# Editing a nanobody against dihydroneopterin aldolase

The target is dihydroneopterin aldolase from Alphaproteobacteria.

Target sequence: MSPSSVHGVRHILVSDLEFAMQIGAYHHEKGRMQRVRINLDLTVPDTPVDDHRLASVLDYCALVDRIRGHAVQGHVHLVETLAERIAALCLEDERVLHARIRVEKLEAIEDAAAAGVEIERRRG

Starting nanobody, numbered sequentially along the chain: EVQLVESGGGQVETGGSLRLSCQASGSILSLYPVAWFRQRPGKEREFVATITSYTGEITYGSSVKGRFTISRDNAKSTVYLQMNSLKPEDTAVYYCYAQGRREDSWGQGTQVTVSS

Modelled complex:
Amino acid sequence: MSPSSVHGVRHILVSDLEFAMQIGAYHHEKGRMQRVRINLDLTVPDTPVDDHRLASVLDYCALVDRIRGHAVQGHVHLVETLAERIAALCLEDERVLHARIRVEKLEAIEDAAAAGVEIERRRG
Amino acid sequence: EVQLVESGGGQVETGGSLRLSCQASGSILSLYPVAWFRQRPGKEREFVATITSYTGEITYGSSVKGRFTISRDNAKSTVYLQMNSLKPEDTAVYYCYAQGRREDSWGQGTQVTVSS
């Protein structure tokens, strides 16, 4: 992979976002909250920044807020489904060219720190 | 560390209205989404409505959309659920819920009973 992208891209990172939600495919998982961990790496154009205008950059606080709001709405069976929904939220901002999303269940496997999925989605 | 206290439940006739309140300790409303859930007799808890902290985005469960309205008053540290056009199937214990930094929080619940 060539570093030629330094002309055109900036990476927006959200690391180790953790919260509880209803998730899991098994019957014993229904009605219970489980901790998930989310990592985002979003590629956007590296356009000029206006220090006085928040809209000149991607508002990752707003993105995190939306992710939390969607996660609280109901039981999600698969980590893949959550990852797809998060990717869709990330791509709603037209500046997002590529999104790498990792979703992990922290309580799924007794002797493992986490189990989950990582997906990549591109605009267009 | 976060306390949520619901109030406003009671008994009402079909077609009536009630307003539930959820008072939160600290600055929870400015940091995390707050949601209402309910548990109908013999059923699992189900999502009713949420309002996010930063964007203020609101989402409703399909069974209550158009009849219920969620709102917040940050000066009073309170989230409200206005319930209109109530039906017997709305009978449930209503819970306020907030995500926290390490642990989520539930209120104790408030009973809503809609009579025929």

All structures and binding effects here are inferred by computation, not observed in experiments.

## CDR2 and CDR3 at the target helix

Does the nanobody gain any binding benefit from Thr52→His in CDR2?

None; it is a predicted liability. Thr52 hydrogen-bonds to Asp65 on a target helix. The bulkier histidine touches target Asp65, Arg66 and Gly69 but loses that bond, which probably matters more. The starting design remains the parent, the best so far and the base for further edits.

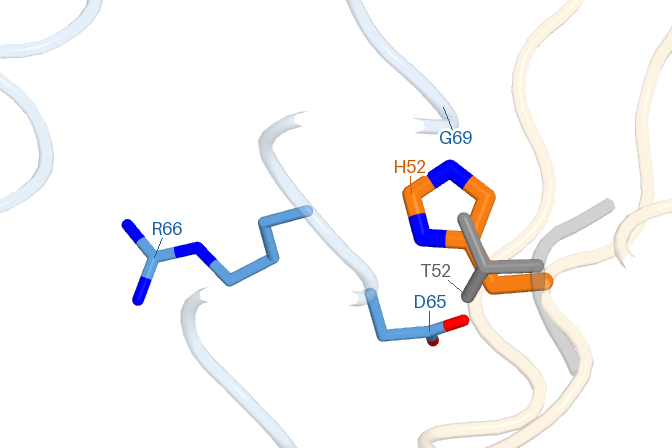
Thr52→His beside target Asp65, Arg66 and Gly69, with the old side chain gray, the new one orange and target residues blue. Each close-up shows one of several predicted models, with close polar atoms joined by dashes; the text counts only contacts that most of the models share.

Is Gln99→Tyr in CDR3 affinity-enhancing, affinity-reducing or affinity-neutral?

Affinity-reducing, by prediction. Gln99 lies against target Phe19 and hydrogen-bonds to the backbone of Ala20. Tyrosine leaves that strand for target Arg68 and Val72, and two hydrogen bonds from CDR2 also disappear. New CDR3 contacts with target Arg35 apparently cannot compensate.

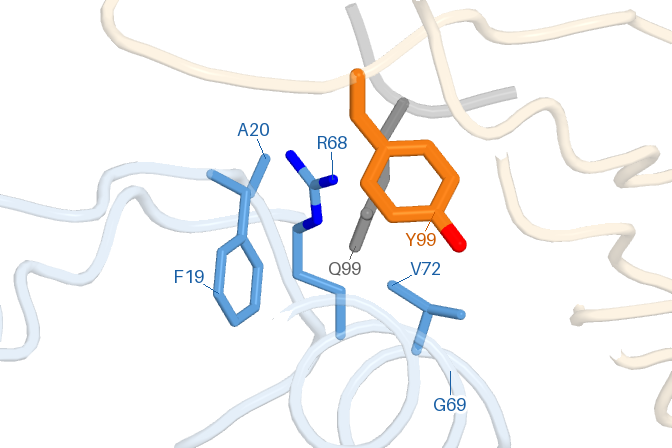
Gln99→Tyr among target Phe19, Ala20, Arg68 and Val72.

If the parent acquires Ser53→Lys, which way would binding move?

Probably nowhere; the prediction stays flat. Lysine loses serine's side-chain hydrogen bond to target Asp65 but keeps the backbone one, suggesting that the serine hydroxyl is dispensable. The parent is unchanged.

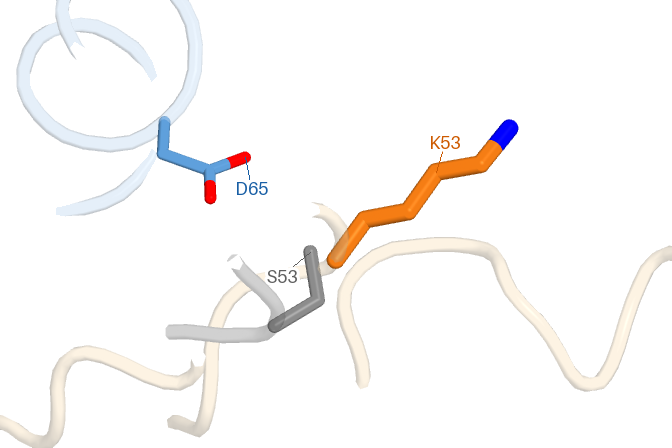
Ser53→Lys beside target Asp65.

With Leu29→Ile and Thr55→Leu together, what is the direction of any change in binding?

Upward: predicted binding improves. Position 29, in CDR1, has no steady target contact either way. Leu55 gives up threonine's side-chain bond to target Asp65 but covers Ala62, Asp65 and Arg66 with a larger nonpolar group, a plausible source of the gain. This step cannot separate the edits, and both enter the parent.

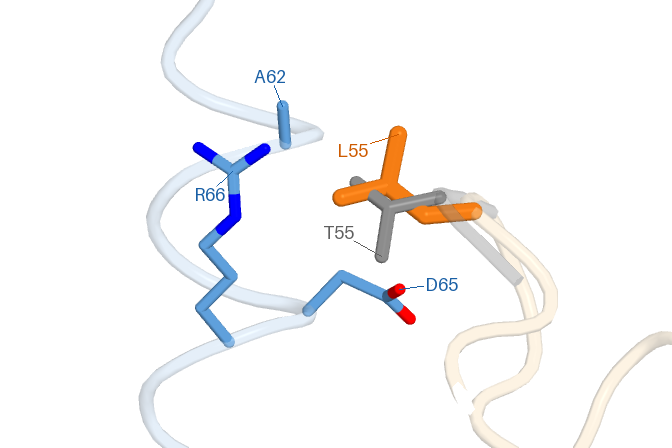
Thr55→Leu against target Ala62, Asp65 and Arg66.

Does the pair Leu55→Thr and Arg102→Lys rate as positive, negative or null for affinity?

Negative, most likely. Threonine regains its hydrogen bond to target Asp65, but its packing shrinks to Ala62 alone. In CDR3, Lys102 keeps arginine's backbone bond to target Arg35, so suspicion falls mainly on position 55.

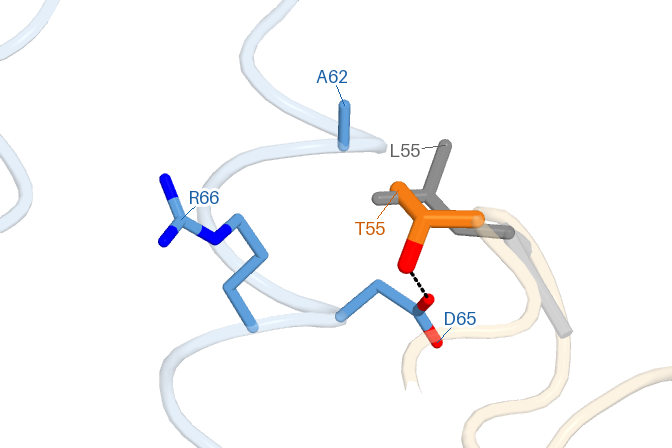
Leu55→Thr against target Ala62, Asp65 and Arg66.

## The CDR2 loop and its surroundings

Do Tyr54→Asn and Arg101→Gly together improve or worsen binding?

They worsen it sharply in the prediction. Tyr54 hydrogen-bonds to target Asp59 and spreads across Asp59, Cys61, Ala62 and Asp65; asparagine reaches only Asp65. Gly101 preserves the backbone bond to target Arg35, making the missing ring the likelier cause.

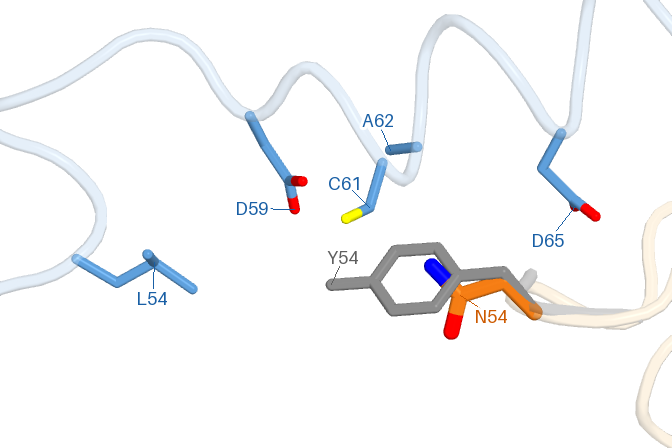
Tyr54→Asn near target Asp59, Cys61, Ala62 and Asp65.

Is there any binding benefit from Thr50→Asn with Thr52→Asp?

None; the pair is a severe predicted liability, leaving no reliable model of the complex. In the parent, Thr50 rests on target Val72 and Thr52 bonds to Asp65. A polar amide beside valine and a negative charge beside aspartate could each be responsible.

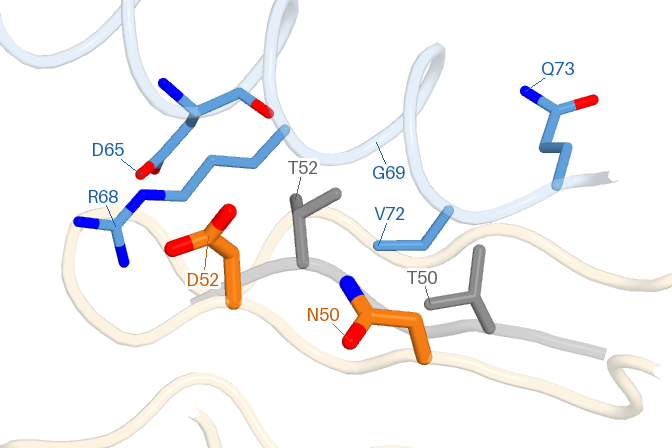
Thr50→Asn and Thr52→Asp near target Asp65, Gly69 and Val72.

How would you categorise the effect of Tyr54→Gly on affinity?

Strongly affinity-reducing, as computed, and the binder can no longer be placed with confidence. This single edit shows how much depends on Tyr54. Glycine removes the ring and the hydroxyl that can reach target Asp59, and may also loosen the loop.

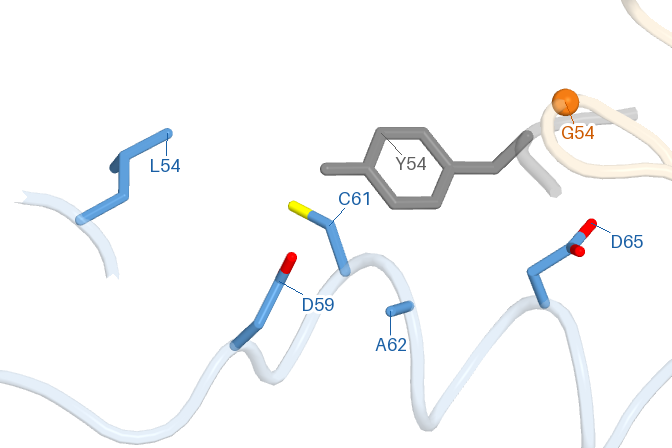
Tyr54→Gly near target Asp59, Cys61, Ala62 and Asp65.

Suppose the parent acquires Ile28→Pro and Gly56→Phe: where would binding go?

Upward, most likely. Position 28, in CDR1, has no lasting target contact, and position 56 only grazes target Asp65 before and after. The contacts do not explain the gain, and neither edit can claim it alone. Both are carried forward.

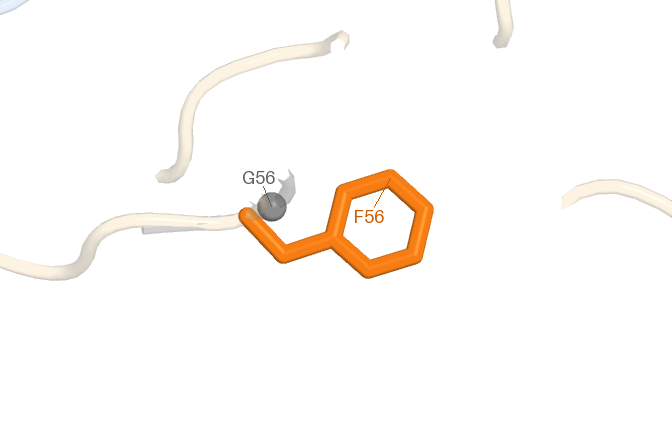
Gly56→Phe, with no target residue close enough to draw.

For the variant with Thr52→Arg and Arg101→Trp, which way does binding shift?

Steeply downward in the prediction, with no dependable binding arrangement. The parent's Thr52 bonds to target Asp65, and its Arg101 backbone to Arg35. Arginine may be too long for position 52 despite complementing aspartate's charge, though tryptophan could share the blame.

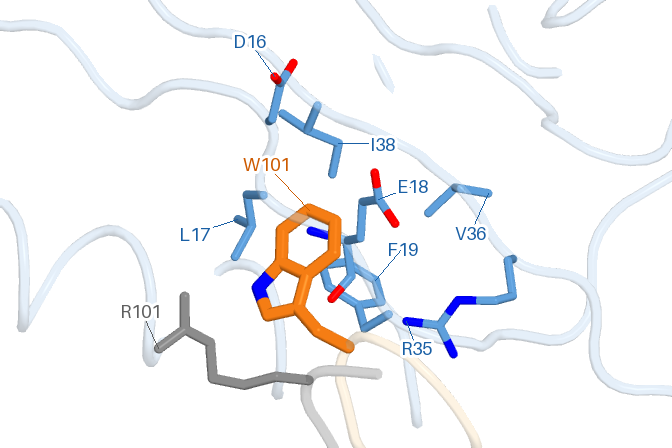
Arg101→Trp, laid onto the parent's pose, near target Glu18, Phe19 and Arg35.

## Position 55 and nearby contacts

Are Pro33→Gln and Leu55→Met together positive, negative or null for affinity?

Null, most likely. In CDR1, Gln33 trades proline's packing on target Arg68 for a bond to its backbone and contact with Val72. Met55 still covers target Ala62 and Asp65 but leaves Arg66, and binder Glu57 loses its salt bridge there. Gains and losses may cancel, and neither edit is kept.

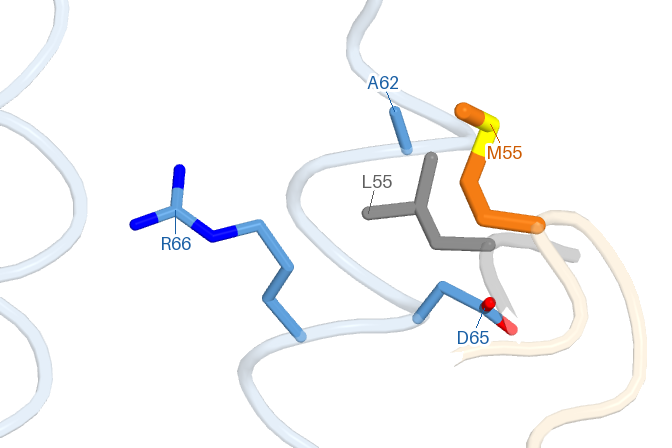
Leu55→Met against target Ala62, Asp65 and Arg66.

Does Leu55→Thr on its own improve or worsen binding?

It greatly worsens predicted binding. Threonine again adds a hydrogen bond to target Asp65 while losing the packing on Asp65 and Arg66. Nonpolar coverage seems worth more here than the bond, which supports leucine as a contributor to the earlier gain.

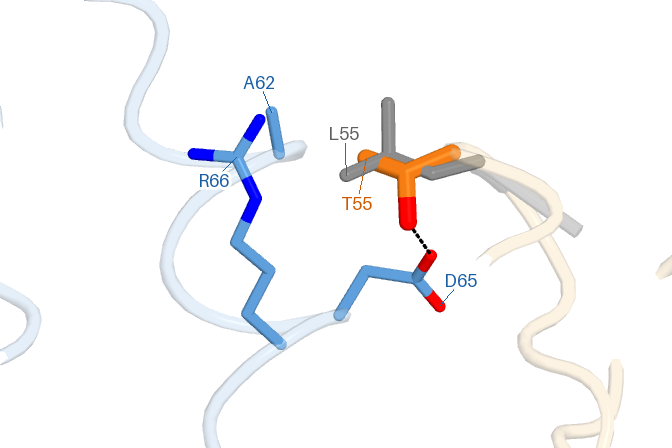
Leu55→Thr beside target Ala62, Asp65 and Arg66.

Does Leu55→Lys bring any binding benefit?

No, it is a predicted liability. Lysine keeps the backbone bond to target Asp65 but packs only on Ala62 and forms no salt bridge. Length alone apparently cannot replace leucine, and a positive charge may sit poorly near target Arg66.

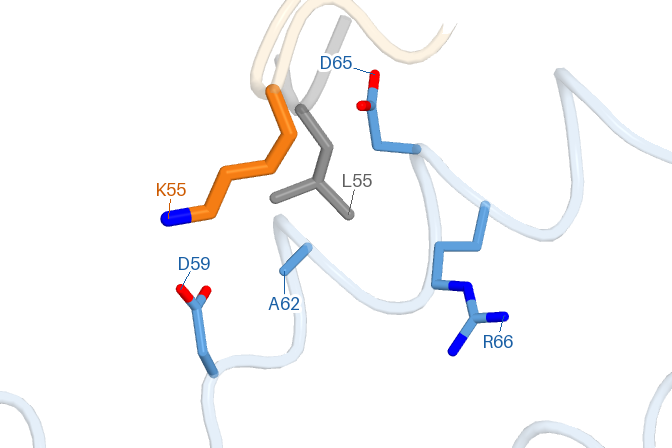
Leu55→Lys near target Asp59, Ala62, Asp65 and Arg66.

## Charged and polar contacts

Should Arg101→Asp be classed as affinity-enhancing, affinity-reducing or affinity-neutral?

Affinity-neutral, by prediction. The backbone bond to target Arg35 survives the charge reversal, and aspartate adds a salt bridge to target Arg68. Such bridges often yield little because both charges must shed water. The parent keeps arginine.

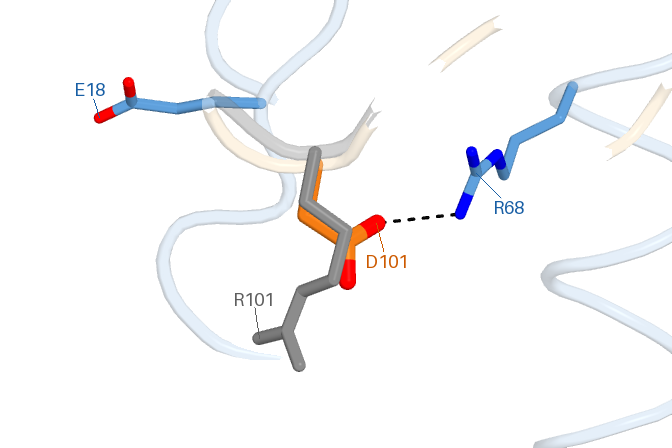
Arg101→Asp near target Glu18 and Arg68.

If the parent takes on Tyr54→Lys and Glu103→Asp, which way would binding move?

Downward, most likely. Lys54 holds only target Asp65, losing tyrosine's contacts with Asp59, Cys61 and Ala62. Asp103 loses a marginal contact with target Arg35, and two CDR3 backbone bonds to that residue vanish. Either edit may contribute, but the result fits the other tyrosine replacements.

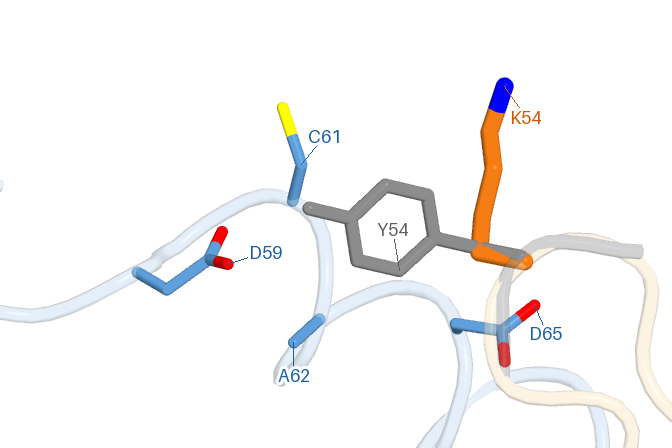
Tyr54→Lys near target Asp59, Cys61, Ala62 and Asp65.

What is the direction of any change in binding with Thr52→Val?

Downward: predicted binding deteriorates badly. Valine has nearly threonine's shape and still touches target Asp65, but has no hydroxyl to bond with it. Binder Leu55 also loses its packing on Asp65. This close comparison points to the hydroxyl as the key feature at position 52.

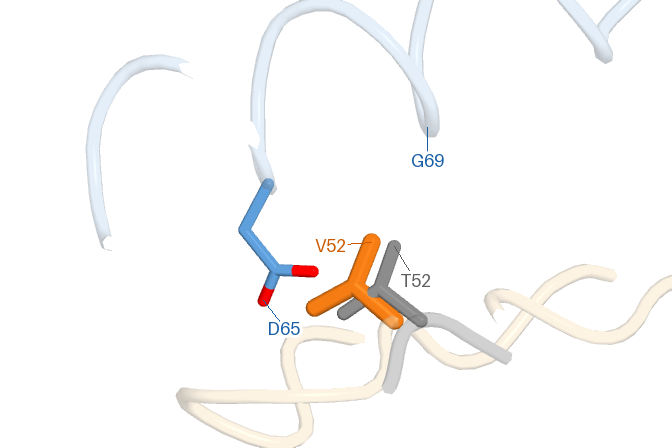
Thr52→Val beside target Asp65 and Gly69.

Does Glu57→Ala in CDR2 rate as positive, negative or null?

Null for affinity, most likely. Alanine loses both the salt bridge and the packing with target Arg66, suggesting that this charge pair contributes little overall. The parent keeps glutamate.

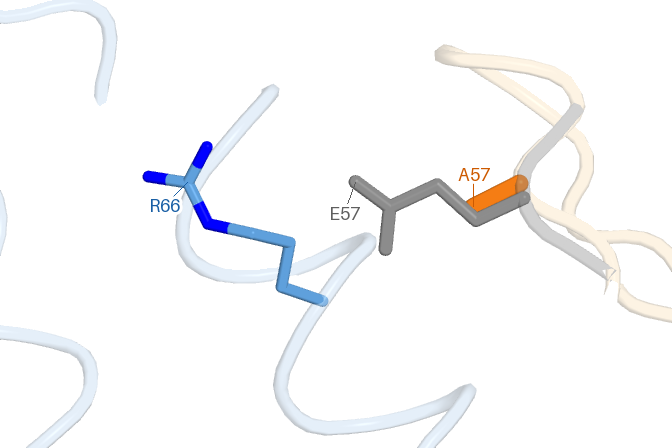
Glu57→Ala near target Arg66.

## CDR1 and the surface around target Val72

Does Ala35→Ile improve or worsen binding?

Neither; it looks neutral in the prediction. Alanine only brushes target Val72, and the larger isoleucine finds no steady contact. The framework picks up contacts with target Gln22 and Gly74 while CDR2 loses some along the helix, perhaps an even trade. The edit is dropped.

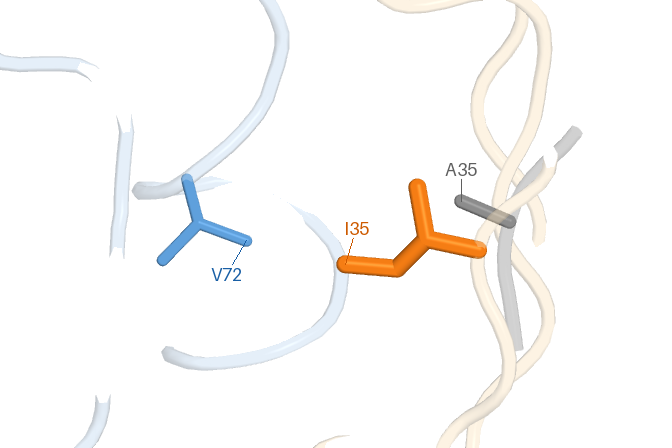
Ala35→Ile near target Val72.

Is there any binding benefit from Pro33→Leu?

Yes, a predicted benefit. Proline touches only target Arg68, whereas leucine spans Arg68 and Val72. Binder Phe47 also reaches Val72, and binder Gln99 settles against Arg68. The fuller nonpolar packing probably outweighs several hydrogen bonds lost elsewhere, and the edit is kept.

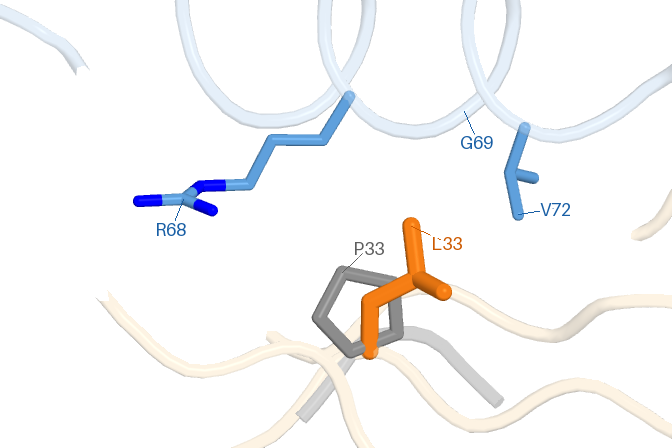
Pro33→Leu against target Arg68, Gly69 and Val72.

## What the target wants from a binder

The best design carries Ile28→Pro, Leu29→Ile, Pro33→Leu, Thr55→Leu and Gly56→Phe. Its modelled interface is confident, and its predicted binding is far better than that of the start.

Final sequence: EVQLVESGGGQVETGGSLRLSCQASGSPISLYLVAWFRQRPGKEREFVATITSYLFEITYGSSVKGRFTISRDNAKSTVYLQMNSLKPEDTAVYYCYAQGRREDSWGQGTQVTVSS

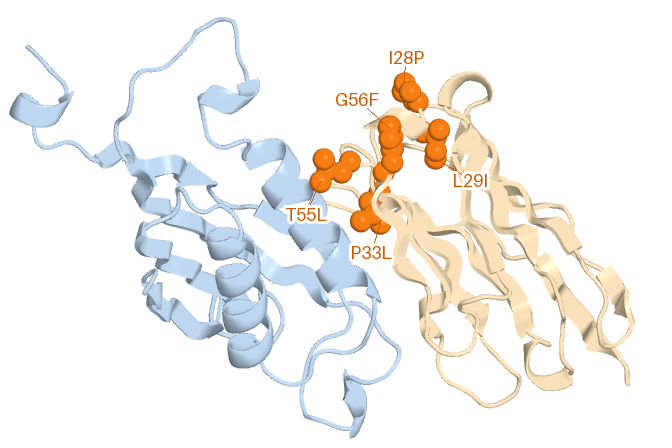
The whole final complex, with the target pale blue, the binder pale orange and side chains that differ from the start as orange spheres.

The predictions favor a CDR2 fitted closely around target Asp65. Binder position 52 wants threonine's compact hydroxyl group, position 54 a tyrosine stretching from target Asp59 to Asp65, and position 55 a leucine over target Ala62, Asp65 and Arg66. The backbones of binder residues 53 to 55 also bond to Asp65.

Farther along the helix, they favor nonpolar coverage of target Val72, supplied by binder Leu33, Phe37, Phe47, Thr50 and Tyr97. Glutamine is preferred to tyrosine at binder position 99, beside target Phe19 and Arg68. Binder Pro28 and Phe56 help as a pair for unexplained reasons, while positions 35, 53, 57 and 101 tolerate the single edits tried.

The predictions argue against losing Tyr54, removing the hydroxyl at 52, or putting threonine or lysine at 55. Adding one salt bridge and removing another each made little difference, so close packing and one well-placed hydroxyl appear more valuable here than extra charge.